The target is a Knr4/Smi1-like domain-containing protein.

Target sequence: MGIHSDVAVLLDLVPADLAGGEQIDWNAAEAALGTKLPSDYKALLDTYGVGDIGELVILPPLPSDVRGWEACHIGSMTADLRWLWDEDAGVPGAMFDADAVLPWGSGMNANEMAWLMNDPDPDKWPVVAWRRHHSWGESPWALFDCGMVKFITRMMLGRFDACPLGDASLWKRTGTFVSWREQRRRLVAGLDPQTGEPDPYANMYPITDD

Starting binder sequence: GAEDKRAPDVRRFSKWPVKKQIRIAFGLIELVQAGKASDDDVLLLRDLANALRDASPVFYKLYEDVMREYGY

Predicted complex (target, then binder):
């Protein structure tokens, strides 16, 4: 049984030892979203579960059962991202409206990553990214002709002309996957959710029970 | 109001746990302290801090002190 080839490359860059173990009902998720989803996205989530790669948040298709993360999913994020597409008139030269945009991730500095659903076959969808910090006079939107997992691995391997996002935290870097379950455990324990070290800001908010 | 134009940004971050929202806000504060914050960075920080005020009065006080110190 082979793992998706793009996810195999990702596993070399991002160990799965802090995977969440979530099992997603893809038929239910696709029905709720009204669309089939790319095979690389499904393979990533089947391999790692629901979590982040460093500061890159990977959106699950439906609400997580991890307390505090319930609202962070594709379904809830879509309208806000489509509003941005409409505000900026999307990627220059793209002949698709906001209904073709489906979010899959968010990054540091509030960058947004999505698919452009420009084909009936989800495995052909390119990545589009909204970059909060972009060159003056250029669109915040850019299109990358690759699937989601290749976008991530190419960024980590430096296989773009320049960092595709304003956030260089994964540019030419390996990453650490931390499931939301582990992040929640760390937060309740007063630890930094990404590093597991004591959180120097733990006193900034009330202690939250499970 | 000004909130309408920035609602997607604030709305998006408000879907994250409070601790992660505060981490994002501290990143923006660091940009302010380094003199590298854009106008959009400052507006996002203000909106995030206002949204966090009830959940973390300690953070809100720190935010106010930093912004006042740097002329905002």
């Amino acid at each position: 049984m082979g793992i998706h080839s793009d996810v195999a490359v990702l596993l070399d860059l991002v160990p799965a030892d802090l995977a969440g173990g979530e099992q997603i009902d893809w038929n239910a998720a696709e029905a709720a979203l009204g669309t089939k989803l790319p095979s690389d996205y499904k393979a990533l989530l089947d391999t790692y579960g629901v979590g982040d790669i460093g500061e890159l948040v990977i959106l699950p298709p439906l609400p997580s059962d991890v307390r505090g993360w319930e609202a962070c999913h594709i379904g809830s994020m879509t309208a806000d991202l489509r509003w941005l597409w409409d505000e900026d008139a999307g990627v220059p030269g793209a002949m698709f409206d906001a209904d073709a945009v489906l979010p899959w991730g968010s990054g540091m500095n509030a960058n947004e990553m999505a698919w452009l659903m420009n084909d009936p076959d989800p495995d052909k969808w390119p990545v589009v990214a909204w970059r909060r910090h972009h060159s003056w006079g250029e669109s915040p939107w850019a299109l990358f002709d690759c699937g989601m997992v290749k976008f991530i691995t190419r960024m980590m391997l430096g296989r773009f002309d320049a960092c595709p996002l304003g956030d260089a935290s994964l540019w030419k870097r390996t990453g650490t996957f931390v499931s939301w379950r582990e992040q929640r455990r760390r937060l309740v324990a007063g630890l930094d959710p990404q590093t597991g070290e004591p959180d120097p800001y733990a006193n900034m908010y009330p202690i939250t029970d499970d | 109001g000004a909130e309408d134009k920035r609602a997607p940004d604030v709305r998006r971050f408000s879907k994250w746990p409070v601790k992660k929202q505060i981490r994002i806000a501290f990143g923006l504060i660091e940009l302010v302290q380094a003199g590298k914050a854009s106008d959009d960075d400052v507006l996002l920080l203000r909106d995030l801090a206002n949204a966090l005020r009830d959940a973390s009065p300690v953070f809100y006080k720190l935010y106010e002190d930093v912004m006042r110190e740097y002329g905002y």

All structures and binding changes described here are computed predictions, not experimental observations.

## Variant 1: Trp16 to Phe

Should Trp16 to Phe be adopted in the binder, the target is predicted to be held about as tightly. Either ring at this loop position rests against the target's Val57 and Cys72, so the smaller aromatic appears sufficient but offers no advantage. The starting sequence remains the working design.

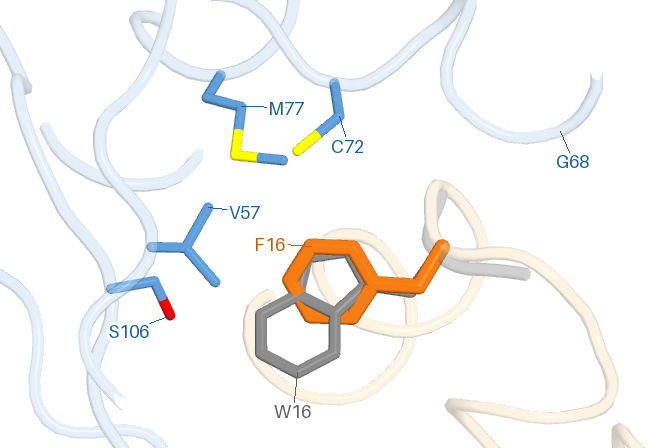
Trp16 to Phe, with the old side chain in gray, the new one in orange, and target residues including Val57 and Cys72 in blue. These views use one predicted model apiece and draw its polar contacts as dashes; the discussion ignores those that don't recur across predictions.

## Variant 2: Phe26 to Ile

Under Phe26 to Ile, in the binder's second helix, predicted affinity goes up. Phe touches the target's Tyr201 and Met204, whereas Ile keeps only Tyr201. Elsewhere, binder Trp16 and Lys20 reach target Met108, and binder Arg23 gains a salt bridge to target Asp199. The smaller side chain may let the surrounding surface settle more closely. Ile26 is carried forward.

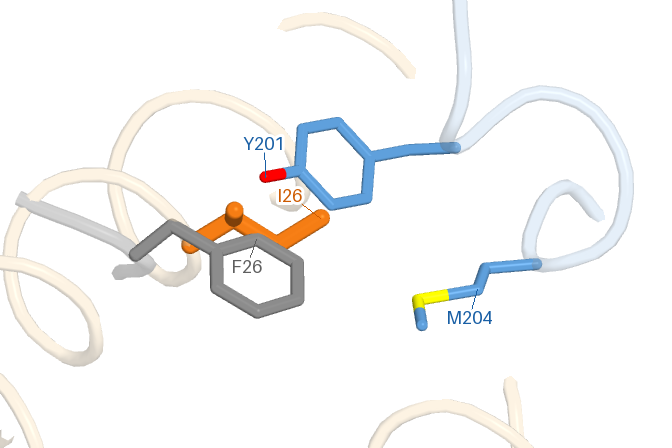
Phe26 to Ile, beside target Tyr201 and Met204.

## Variant 3: Pro8 to Ala

Engineered into the working design, Pro8 to Ala leaves modelled binding about the same. In the first helix of this design, Pro has no consistent target partner. Ala meets the target's Trp83, as do binder Asp4 and Lys5, but binder Trp16, Lys20 and Ile24 all lose touch with target Met108. The gains and losses may cancel, and Pro8 stays.

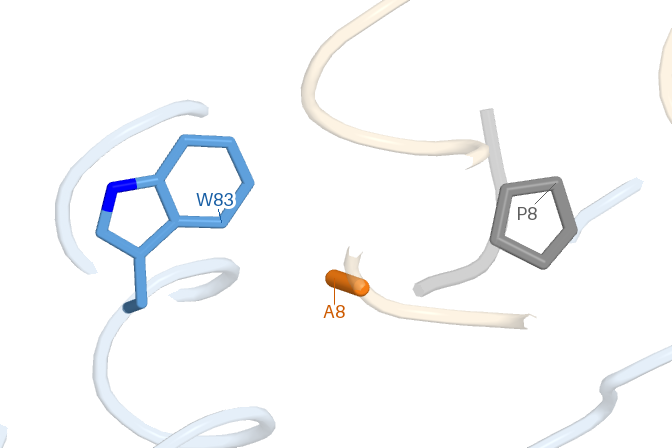
Pro8 to Ala near target Trp83, with the old binder superimposed on the new pose.

## Variant 4: Arg12 to Tyr

The Arg12 to Tyr variant is expected to bind less tightly than the working design. From the first helix, Arg lies against the target's Asp80 and Glu112 and forms a salt bridge with the latter. Tyr contacts only target Met77, and binder Lys20 and Arg23 also lose contacts. A neutral ring probably suits this acidic patch less well than a positive charge. Arg12 is retained.

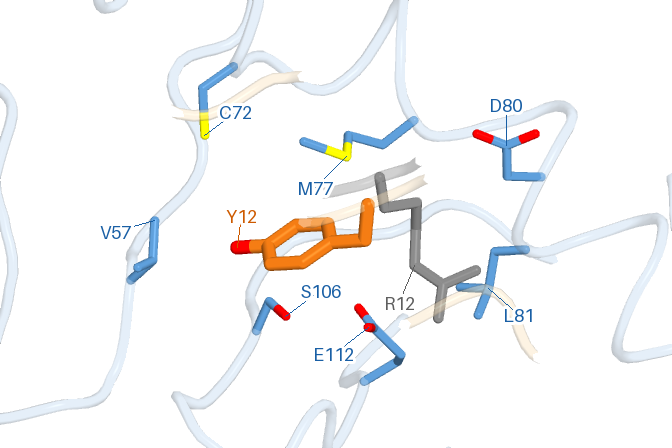
Arg12 to Tyr, among target residues including Met77, Asp80 and Glu112.

## Variant 5: Lys19 to Trp

Should Lys19 to Trp be adopted, the binder is predicted to hold the target more tightly. Lys, in the second helix, lies along the target's Leu187 and Tyr205 and pairs with its Asp210. Trp gives up that salt bridge, keeps the other contacts and adds target Pro193, which binder Arg23 releases. A broad ring plausibly covers this largely nonpolar surface better than a thin, flexible chain. Trp19 joins the working design.

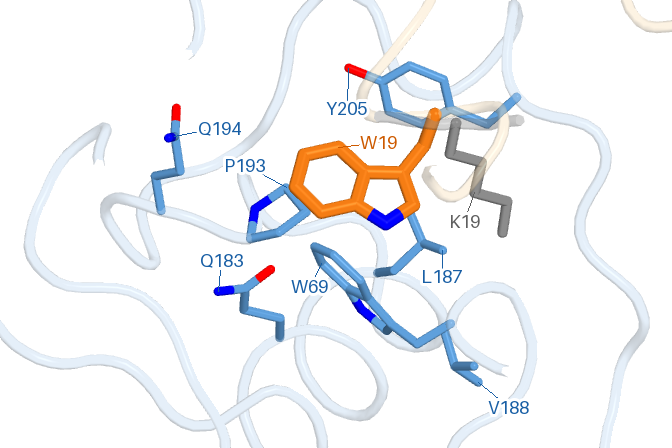
Lys19 to Trp, with target residues including Leu187, Pro193 and Tyr205.

## Variant 6: Arg11 to Lys

Under Arg11 to Lys, in the binder's first helix, computed affinity holds steady. The salt bridge to target Asp80 becomes a simple packing contact. Either that bridge contributes little or a nearby positive charge is enough. The working design keeps Arg11.

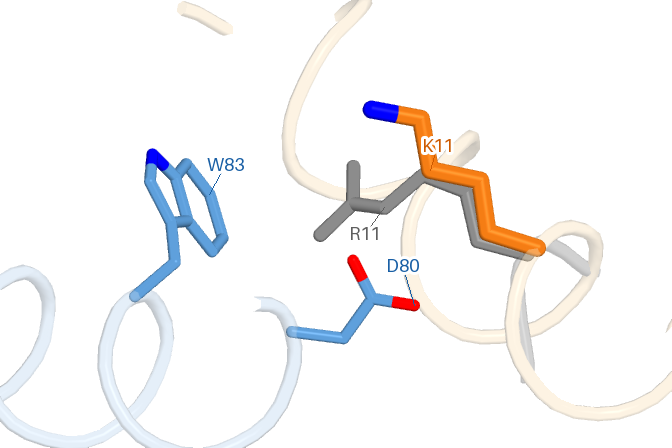
Arg11 to Lys, beside target Asp80 and Trp83.

## Variant 7: Pro17 to Ser

Introduced into the working design, Pro17 to Ser preserves predicted binding. In the loop before the second helix, both residues sit against the target's Gly68 and Trp69, and Ser adds a hydrogen bond between its own backbone and that of Gly68. Losing proline's rigidity might offset the gain, though the contacts alone cannot tell. Ser is not carried forward.

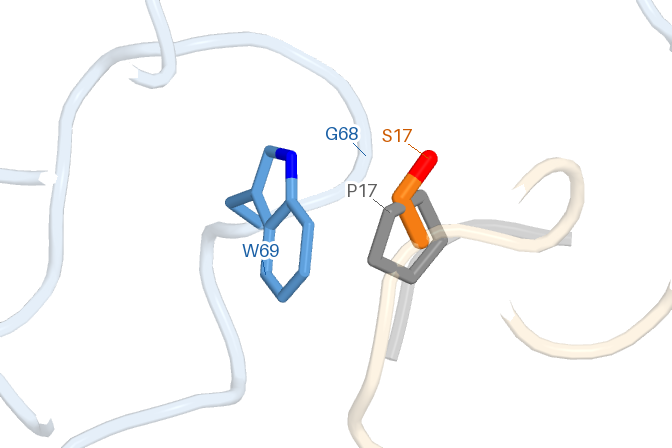
Pro17 to Ser, next to target Gly68 and Trp69.

## Variant 8: Pro17 to Arg

The Pro17 to Arg variant is expected to bind far less tightly than the working design. Arg keeps target Trp69, loses Gly68 and forms a salt bridge with target Asp52. Meanwhile, binder Lys20 loses both its own bridge to Asp52 and its contact with Trp69. Since the small Ser is tolerated, the likely problem is a long, charged side chain displacing a neighbour from its partners. Pro17 stays.

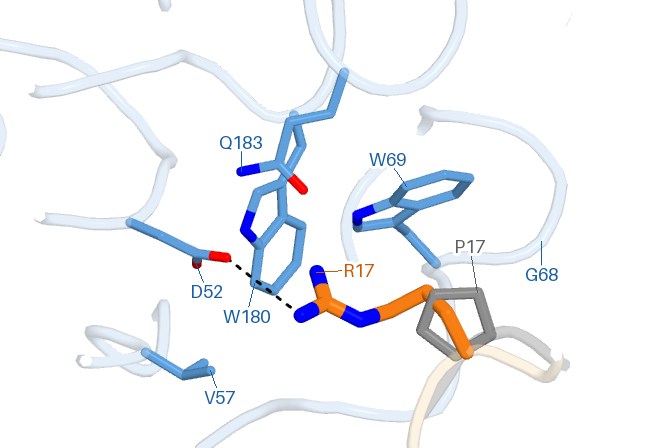
Pro17 to Arg, with target residues including Asp52, Gly68 and Trp69.

## Variant 9: Asp9 to Val and Glu30 to Lys

Should the binder adopt Asp9 to Val and Glu30 to Lys together, the target is predicted to be held more tightly. In the first helix, position 9 trades a salt bridge with target Arg132 for nonpolar contacts with target Ala110 and Trp130. Nearby, binder Lys5 gains target Leu84 and a salt bridge to Asp88, although binder Lys15 loses its bridge to target Asp80. In the second helix, position 30 hydrogen-bonds to target Tyr201 both before and after.

Better packing may help, as may a more positive binder facing many acidic residues, but neither substitution is tested alone. Both enter the working design.

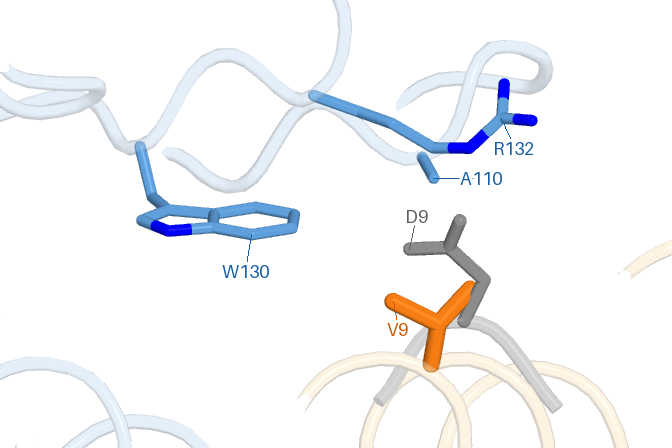
Asp9 to Val, with target Ala110, Trp130 and Arg132.

## Variant 10: Arg12 to Tyr and Lys15 to Trp

Under Arg12 to Tyr with Lys15 to Trp, both in the binder's first helix, predicted affinity goes down. Tyr adds contacts with the target's Asp80, Leu81 and Leu84, but lacks Arg's salt bridge to target Glu112 and hydrogen bond to the Ala110 backbone. Trp, like Lys, touches target Ala71, Ser76 and Met77, but hydrogen-bonds to Asp80 instead of the Ser76 backbone. Both Tyr12 variants lose the Glu112 bridge, making that a plausible cause, while the separate effect of Trp15 is unknown. Neither substitution is kept.

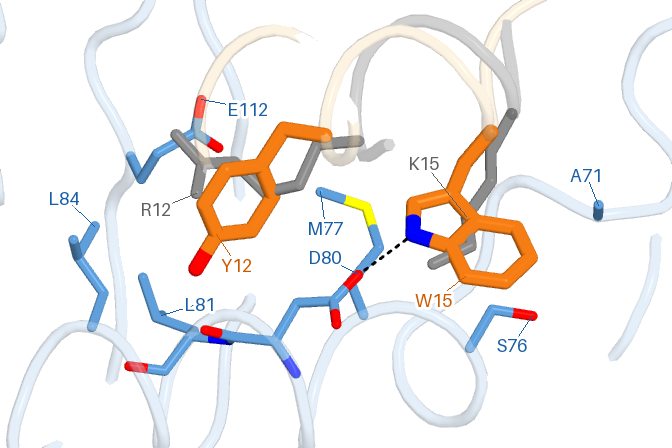
Arg12 to Tyr and Lys15 to Trp, among target residues including Ser76, Met77, Asp80 and Glu112.

## Variant 11: Asp4 to Ala

Engineered into the working design, Asp4 to Ala preserves modelled binding. Asp, early in the first helix, leans on target Trp83, which Ala only grazes. That contact therefore seems to contribute little. Asp4 remains.

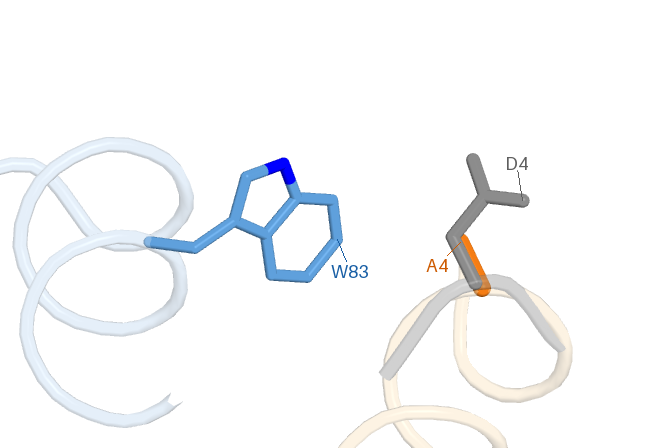
Asp4 to Ala, near target Trp83.

## Variant 12: Pro8 to Ala in a changed background

The Pro8 to Ala variant is expected to bind more tightly than the current working design. Pro now contacts the target's Asp80 and Trp83, and Ala extends this to Leu84. Binder Arg11 and Arg12 close in on Asp80, and Arg12 hydrogen-bonds to the backbone of target Met77, though binder Lys15 and Trp16 shed some contacts.

Ala generally suits a helix better than Pro, yet the same substitution was neutral in variant 3. Its benefit apparently depends on the changes adopted since, perhaps the adjacent Val9. Ala8 is carried forward.

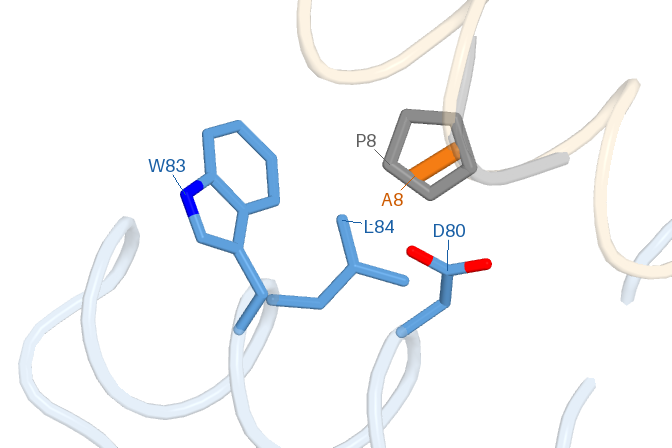
Pro8 to Ala, with target Asp80, Trp83 and Leu84.

## Variant 13: Arg23 to Val

Should Arg23 to Val be adopted in the binder's second helix, the target is predicted to be held about equally tightly. Arg forms salt bridges with the target's Asp192 and Asp199, touches its Tyr201 and hydrogen-bonds to its Tyr205. Val instead nestles against target Met108 and Tyr205, so nonpolar contact may compensate for the lost polar network. Arg23 stays.

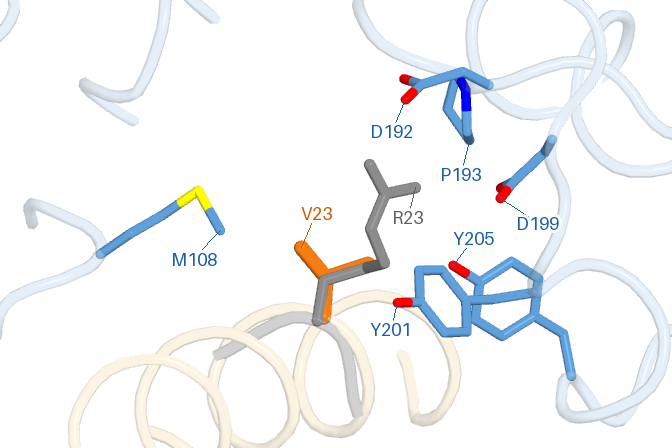
Arg23 to Val, among target residues including Met108, Asp192, Asp199 and Tyr205.

## Variant 14: Asp4 to Leu

Under Asp4 to Leu, computed affinity holds steady. Both binder side chains rest on target Trp83, and no other contact changes. Together with the Ala result, this suggests a position with little preference for size or charge. The working design keeps Asp4.

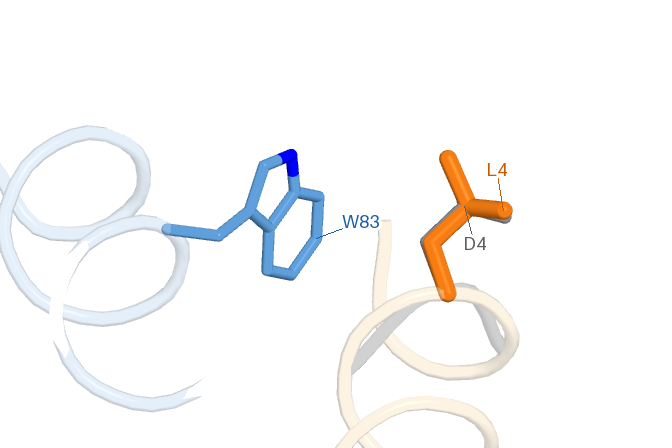
Asp4 to Leu, beside target Trp83.

## Variant 15: Ile24 to Ala

Built into the working design, Ile24 to Ala leaves predicted binding about the same. Ile, in the second helix, sits against target Met108, which Ala scarcely reaches. Binder Trp16 and Lys20 also cover Met108, which may make the larger side chain dispensable. Ile24 is retained.

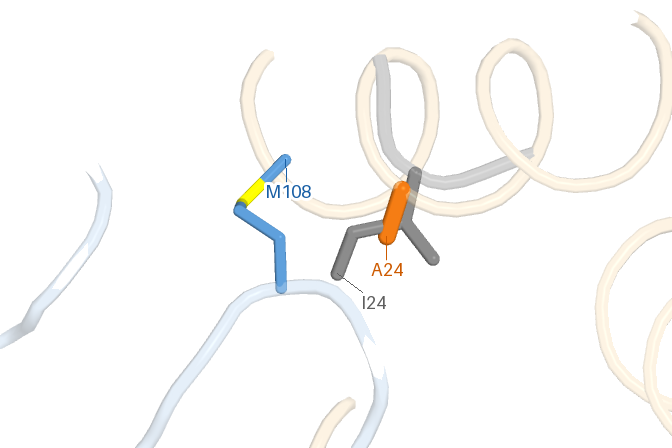
Ile24 to Ala, near target Met108.

## The resulting design

The best design overall carries Pro8 to Ala, Asp9 to Val, Lys19 to Trp, Phe26 to Ile and Glu30 to Lys. It is predicted to bind far better than the starting binder, and its interface is modelled with confidence.

Final binder sequence: GAEDKRAAVVRRFSKWPVWKQIRIAIGLIKLVQAGKASDDDVLLLRDLANALRDASPVFYKLYEDVMREYGY

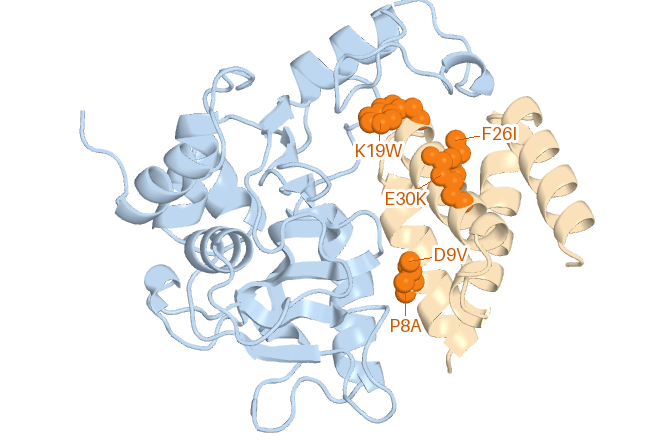
The whole final complex, with the target in pale blue, the binder in pale orange and side chains that differ from the start as orange spheres.

## What the target wants

The predictions favor an interface carried mainly by the binder's first two helices and the loop between them. In the first helix, they favor Arg12 paired with target Glu112 and, in the final background, a small Ala8 against target Trp83 and Leu84. Nonpolar Val9 near target Trp130 is supported only in combination with binder Lys30.

In the binder's loop, either Trp or Phe serves at position 16, and a compact Pro or Ser at 17. The second helix does best with a large aromatic at 19, over target Leu187, Pro193 and Tyr205, and Ile rather than Phe at 26, beside target Tyr201. Binder positions 4, 11, 23 and 24 tolerate the substitutions tried.

The predictions argue against Tyr at binder position 12, which forfeits the salt bridge to target Glu112, and most strongly against Arg at 17, which appears to compete with binder Lys20 for target Asp52.